# Interface mutations in a minibinder against a mimosoid DOMON domain-containing protein

## The starting interface

The starting design was a 67-residue, three-helix minibinder modelled against a DOMON domain-containing protein from the mimosoid clade, on a site made mostly of loops. All structures and effects described here are computational predictions, and none was tested by experiment.

Target sequence: MQTMLKLVLGFSVLTSLFLTSSAQNCSNYTFNSSRVFSKCRDLPHLSSHLYWTFNQSSGQLDIAYRHDGINSTNKWVAWALNPTGSLTAAMPGAQALVAILQNGTTRAYTSPISSYSTQLQAGNLSFPVTGLTATYQNSEIIIFATLSLNRNVSSMIHTWQEGMVSGSTPQAHAMSSDNLNAKETLNLV

Starting binder sequence: KIWNLKEFIESAEDAFIQPGLTKKEVKFIKEFLKKFRKENKNRKSFSIEDLVKTAKEIQRKIEEMRQ

Backbone model:
């Protein structure tokens, strides 16, 4: 009885992991690098997952934004924090990390967003960013960065978006429910 | 999610003004929403379905402008 139960449980765990491998939840995901994060959240839209470690004593935020199901070799994805935003104004003042996937290779840059700057132009964010990189493997784009935030911050608006590229230029995304609602309050602590 | 008119217009502008639009297209969206606010001044609530419907109308008109 116990030996069969242990074998059945082992088999069920393996088959469950195997059956869910294409869109793994954040708690069961392992990065190819040795990166580890203390918190994660499966975001409600755009097949997106956020991982973070916030050291409130230093204000340092380590993040990974993972977008799975990337079946094109020419896309952009972006994840942003908005220190001055709200759920009705998540885009103006957003401080974005942008990944461009072009012909199967990635590059990443920072872009501050305003109501008047809609082209994701490269530019410095309102907080320091280090270690910015992006990867494309296994149909996933992942953005990694370290952000230096105010130590008194406990939550912030974040937003994420995706679209196609024309050459190297981001194009507006489809106006679907997922694309229009990819925003929420992020609790850092 | 249910919005009043003010919240709906703010949420719509935030969602519709996105990367890849030209200045002319951004201006069009702002004017469209200004007109929408006037035409719906007596409506008390809006849903996510209203947001998507409005987005699709705007997207159709922008596509016409690009031709």

In binder helix 1, Asp14 lay against target Thr88 to Met91, hydrogen bonding to the backbone of Ala90 and Met91 and forming a salt bridge with target Lys183. The following binder loop, Gln18 to Leu21, made hydrogen bonds to target Thr118, Ala172 and His173. Binder Ala15 and Phe16, together with Leu51, Val52, Ala55 and Gln59 of helix 3, covered a largely hydrophobic patch formed by target Met175, Ser177 and Leu180.

## Helix 1 and the surrounding surfaces

The first variant combined S11V, A15I and L21M. Binder Ser11 had grazed target Thr88 and Lys183, binder Ala15 had rested on target Leu180, and binder Leu21 had contacted target Thr118 and Ala172. Predicted affinity fell sharply, and no reliable pose was obtained. Isoleucine may have been too bulky beside target Leu180, although the three mutations were not separated.

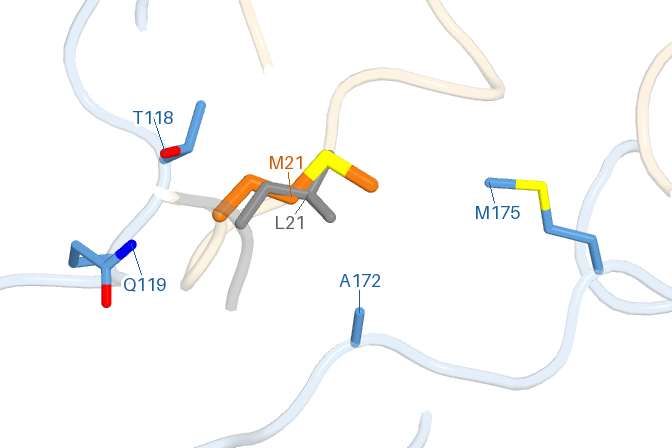
L21M, overlaid on the earlier pose near target Thr118, Gln119 and Ala172, with the old side chain gray, the new one orange and target residues blue. Here and below, any dashes link polar atoms that lie close in one sampled model; the text goes by what most predictions agree on, which may be fewer bonds.

R37K, N42D and S47T altered binder residues in helix 2 and the loop after it, none in steady contact with the target. Computed binding was essentially unchanged, and the starting design remained the running best. The new side chains also stayed off the interface, which probably explains the result, although binder Pro19 picked up a contact with target Met91.

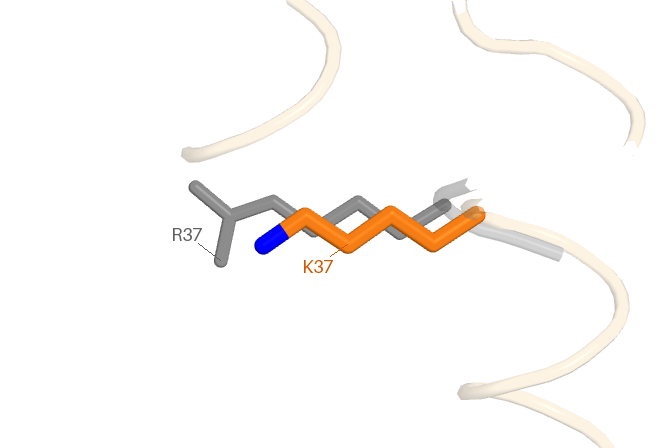
R37K, with no target residue near enough to be drawn.

D14E, P19K and L51T came next. Binder Asp14 had linked the target's Ala90 loop with Lys183, binder Pro19 had contacted target Trp76, Leu120 and Ala172, and binder Leu51 had leaned on target Leu180. The variant came out far behind in the prediction and could not be placed with confidence. Glutamate keeps the charge but may overshoot the backbone groups that aspartate reached, and the other mutations could have cost hydrophobic packing.

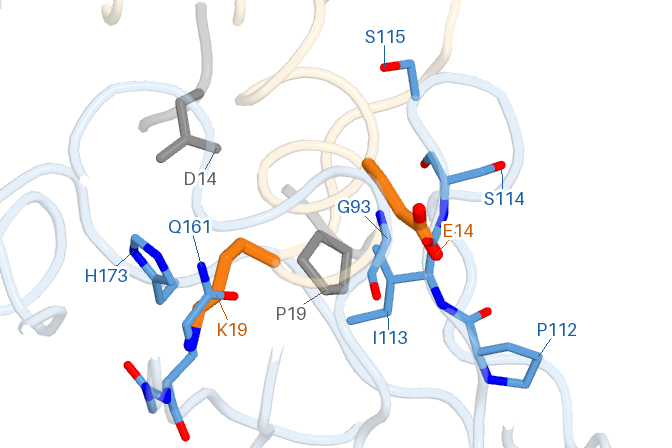
D14E and P19K, overlaid on the earlier pose, with target Ile113, Ser115, Gln161 and His173.

Another variant carried A15G, V26I and A55V. Binder Ala15 and Ala55 had sat against target Leu180 and Met175, respectively, while binder Val26 in helix 2 had only brushed target Thr118. Computed binding went up substantially, and this became the running best. Binder Val55 reached both target Met175 and Leu180, which binder Gly15 only skimmed, and binder Ile26 met target Tyr116 and Ser117. Binder Glu7 and Glu10 engaged target Thr88, while the binder loop lost its hydrogen bonds to target Thr118. The added packing may have outweighed that loss, but no single mutation can be credited.

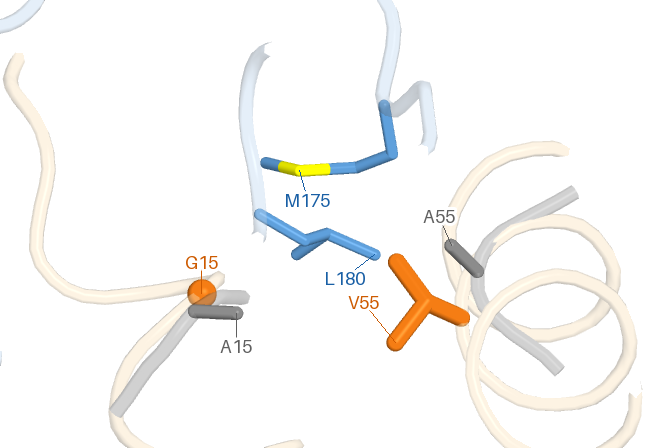
A55V and A15G beside target Met175 and Leu180.

## The loop entrance and helix 3

Q18G and I48M changed binder Gln18, which now lay against target Ala172, and binder Ile48 in helix 3, which scarcely reached target Ser177 and Asn181. The pair was predicted to strengthen binding and was carried forward. Binder Met48 settled against target Ser177, Leu180 and Asn181. Binder Gly18 made only glancing contacts, but the backbone of binder Gly15 gained a hydrogen bond to target His173. The longer methionine plausibly filled a gap, and glycine may have let the loop relax.

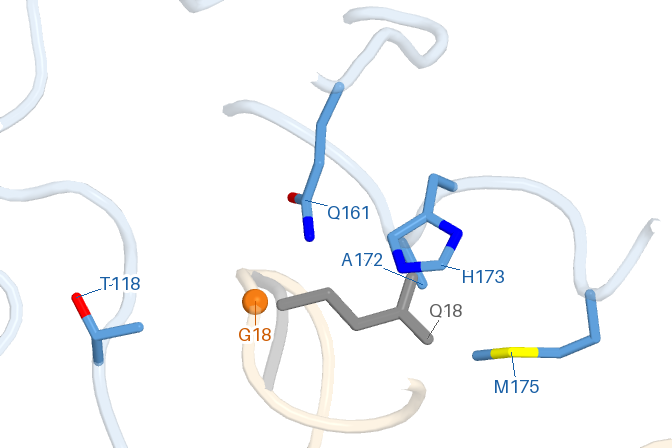
Q18G near target Thr118, Gln161, Ala172 and His173.

D14N, F16Q and Q59H replaced the binder aspartate paired with target Lys183 and two binder residues lying on target Met175. Predicted affinity fell steeply, and the variant had no dependable pose. Asparagine cannot form the salt bridge and glutamine offers less nonpolar surface than phenylalanine, so either could have contributed.

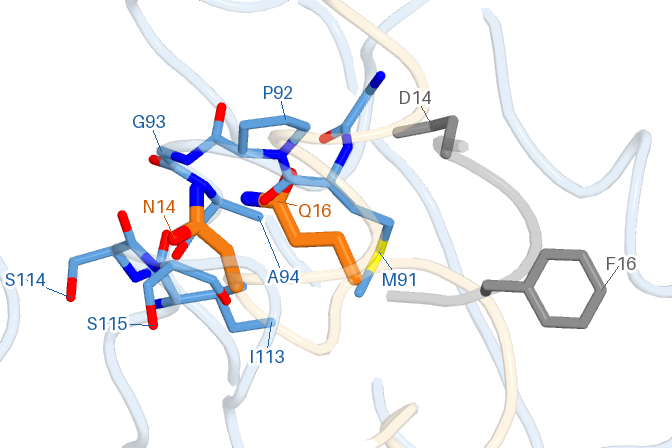
D14N and F16Q, overlaid on the earlier pose, with target Ala90, Met91, Pro92 and Ile113.

G18N and V55Y enlarged binder Gly18, in light contact with target Thr118 and Gln161, and binder Val55, seated on target Met175 and Leu180. Computed binding went down by a wide margin. Binder Asn18 hydrogen bonded to the backbone of target His173, and binder Tyr55 kept valine's partners. However, binder Gly15 and Ile17 lost their backbone hydrogen bonds to target His173 and Gln161, suggesting that the added bulk displaced the main chain.

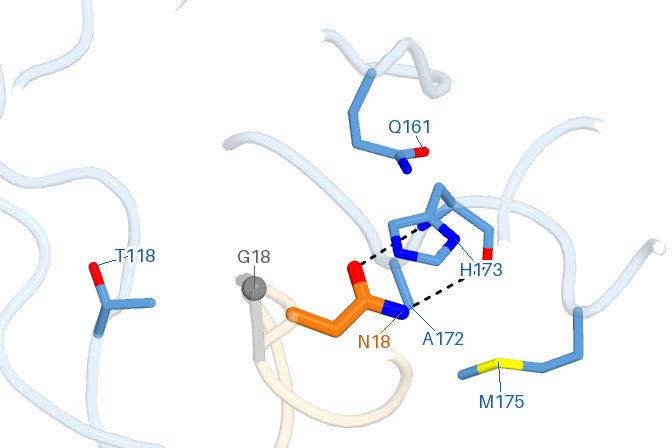
G18N among target Thr118, Gln161, Ala172 and His173.

The next mutations were E10L, I17E and Q59M. Binder Glu10 had hydrogen bonded to target Thr88, binder Ile17 had nestled against target Met91, Pro92 and Tyr116, and binder Gln59 had touched target Met175. The set was predicted to impair binding severely, and no convincing pose emerged. A charge in the nonpolar surroundings of binder position 17 was a likely cause, perhaps compounded by removal of the Glu10 hydrogen bond.

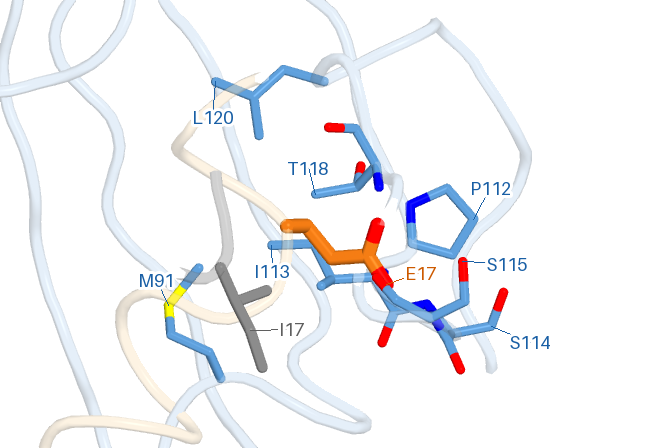
I17E, overlaid on the earlier pose, with target Met91, Ile113, Ser115 and Leu120.

## The end of helix 1

E10D and D14G shortened one binder acid and removed the other, both of which had hydrogen bonded to the target's Thr88 to Met91 loop. The variant came out far behind the running best, with its placement uncertain. Glycine can supply neither the side-chain hydrogen bonds nor the salt bridge, so the result fitted an anchoring role for binder Asp14.

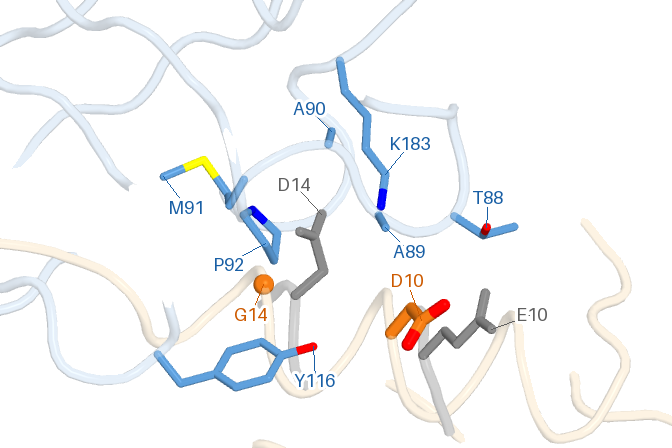
D14G and E10D with target Thr88, Ala90, Met91 and Lys183.

G15H, L21T and I29Y followed. The backbones of binder Gly15 and Leu21 had hydrogen bonded to target His173 and Gln119, and binder Ile29 in helix 2 had touched target Tyr116. Predicted affinity fell. Binder His15 gained contacts with target His173, Met175 and Leu180, but binder Thr21 kept only a faint contact, and binder positions 13, 17 and 29 all stopped packing against target Tyr116. Those losses may have outweighed what histidine added.

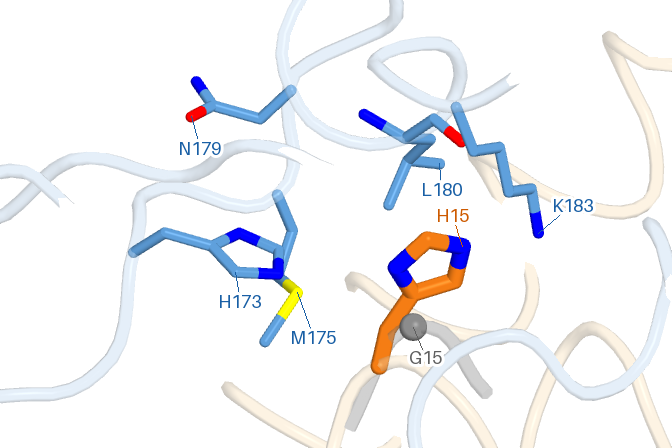
G15H beside target His173, Met175 and Leu180.

## The central loop and its flanking helices

I17V, P19R and V55A were then introduced together. Binder Ile17 had lain against target Met91, Pro92 and Tyr116, and binder Val55 against target Met175 and Leu180. Binder Pro19 had contacted target Trp76, Gln119, Leu120, Pro170 and Ala172. Predicted affinity rose, making this the running best. Binder Arg19 stretched along target Ala172 and Met175 and hydrogen bonded to target His173. Binder Val17 added target Ser115 to its neighbours, while binder Ala55 retained only target Met175. The backbone of binder residues 18 to 20 now paired with that of target Ser115, Tyr116 and Thr118. Replacing proline, which lacks an amide hydrogen, may have permitted this strand-like arrangement.

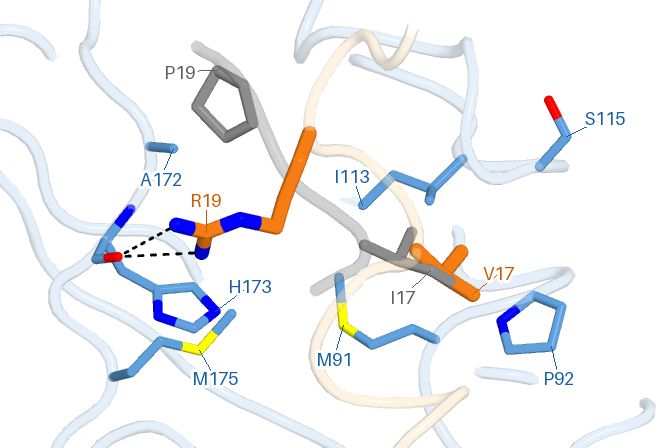
P19R and I17V with target Met91, Pro92, Ser115, Ala172 and His173.

V17Q, G18M and R19N all lay in this loop, where binder Val17 had faced target Met91 and Pro92, binder Gly18 had paired with target Ser115, and binder Arg19 had reached target His173. Computed binding went down. Binder Gln17 added a hydrogen bond to target Tyr116, and binder Met18 lodged among target Trp76, Met91, Ile113 and Leu120, but binder Asn19 fell short of target His173 and Met175. The new contacts apparently did not repay the loss of arginine or the cost of a polar group at position 17.

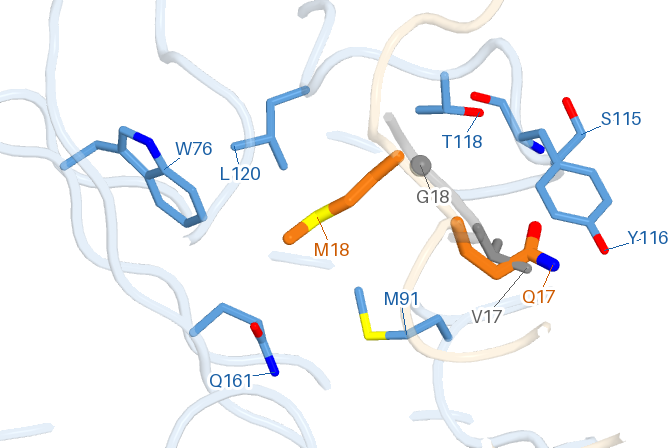
G18M and V17Q with target Trp76, Met91, Tyr116 and Leu120.

A further variant contained K1L, G20E and V52L. Binder Lys1 had lacked a steady partner, binder Gly20 had made backbone hydrogen bonds to target Tyr116 and Thr118, and binder Val52 had rested on target Ser177. The combination was predicted to weaken binding greatly. Binder Glu20 lay against target Gln119, and binder positions 20 and 21 both lost their backbone pairing. Binder Leu52 moved to target Ser176, and binder Leu1 grazed target Asn181. The pairing may depend on a conformation or close approach that suits glycine.

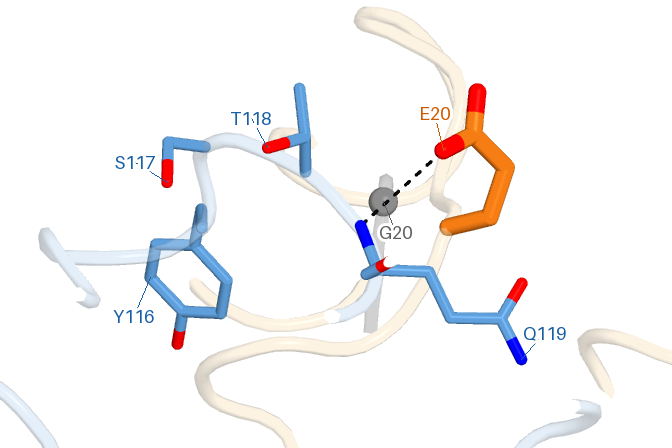
G20E alongside target Tyr116, Ser117, Thr118 and Gln119.

S11E, E13I and L21I changed binder Ser11, marginally touching target Thr88 and Lys183, and binder Glu13 and Leu21, in loose and close contact with target Tyr116, respectively. The variant came out behind in the prediction. Binder Glu11 gained a salt bridge to target Lys183, and both isoleucines met target Tyr116, while binder Glu7 lost target Thr88 and binder Val17 lost target Tyr116. These contacts did not clearly explain the decline.

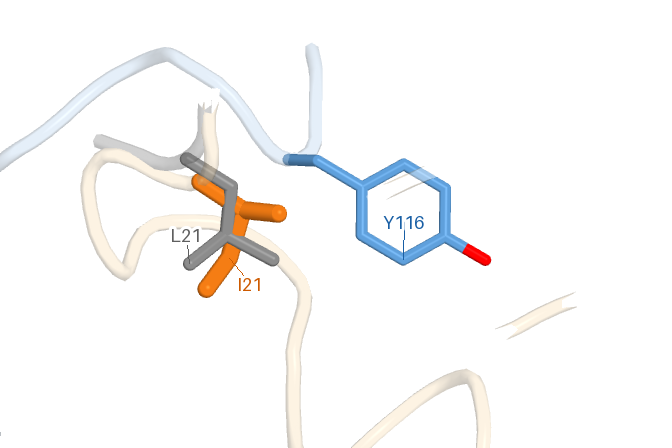
L21I next to target Tyr116.

R19G, L51F and K56M were made next. Binder Arg19 had engaged target Ala172, His173 and Met175, while binder Leu51 and Lys56 had covered target Leu180 and Met175. Predicted affinity fell markedly. Binder Gly19 still paired with the target backbone and binder Phe51 still met target Leu180, but the arginine's side-chain contacts were gone and binder Met56 hardly reached target Met175. Uncovering target His173 and Met175 was a plausible cause.

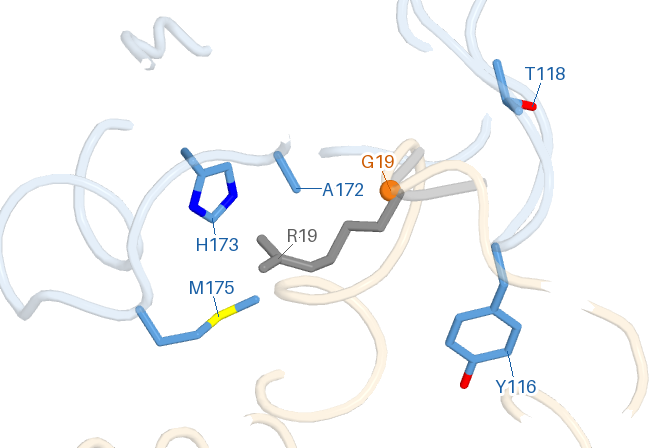
R19G with target Tyr116, Thr118, Ala172, His173 and Met175.

E13D, F16L and A55L affected binder Glu13, at the edge of target Tyr116, binder Phe16, spanning target Tyr116 and Met175, and binder Ala55, also on target Met175. Computed binding went down heavily, leaving no trustworthy pose. Leucine may have been too short to replace the ring at position 16, too large for position 55, or both.

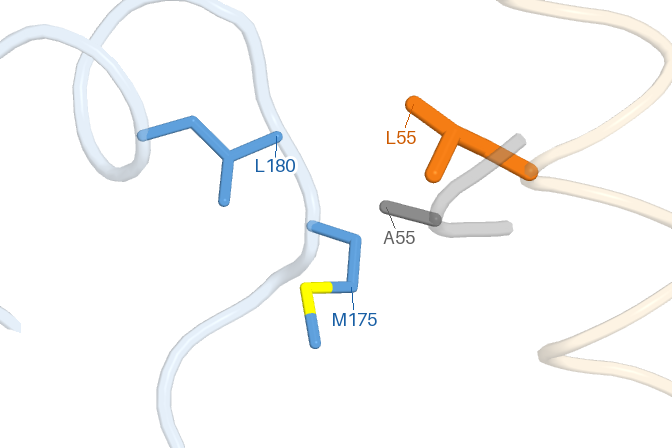
A55L, overlaid on the earlier pose, with target Met175 and Leu180.

## The complete interface

The best design overall was the variant that introduced I17V, P19R and V55A. It carried A15G, I17V, Q18G, P19R, V26I and I48M relative to the start, with position 55 back at alanine. It came out far ahead of the starting design in the prediction, and its interface was modelled with confidence.

Final binder sequence: KIWNLKEFIESAEDGFVGRGLTKKEIKFIKEFLKKFRKENKNRKSFSMEDLVKTAKEIQRKIEEMRQ

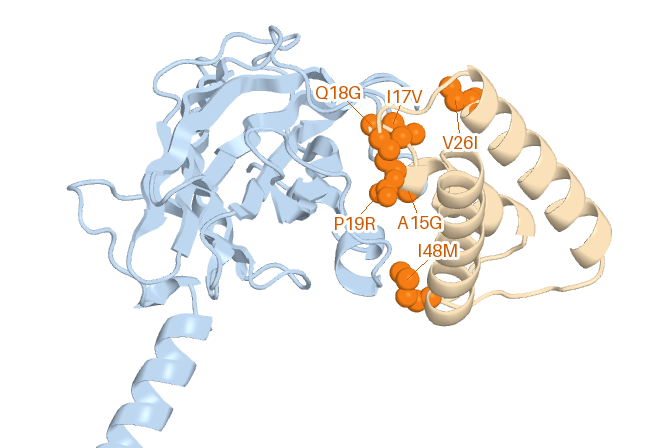
The final complex, with the target pale blue, the binder pale orange and side chains that differ from the start as orange spheres.

Because mutations always came in groups, the preferences of single positions are inferences. The predictions favored aspartate at binder position 14, joining the backbone of target Ala90 and Met91 to target Lys183. Every variant that replaced it lost a reliable pose. They also favored a binder loop able to pair with the backbone of target Ser115, Tyr116 and Thr118, with a branched nonpolar residue at 17, glycines at 18 and 20, and arginine at 19 reaching target His173.

Around these polar contacts, the predictions favored closely fitted hydrophobic side chains. Binder Phe16, Leu21 and Ile26 surrounded target Tyr116, and binder Met48, Leu51 and Val52 covered the target helix from Ser177 to Asn181. Small residues suited the space over target Met175 and Leu180: glycine at binder position 15, and alanine or valine at 55. The predictions disfavored variants with bulky residues at 15 or 55, polar ones at 17, or side chains added at 18 or 20, even when those side chains made new contacts.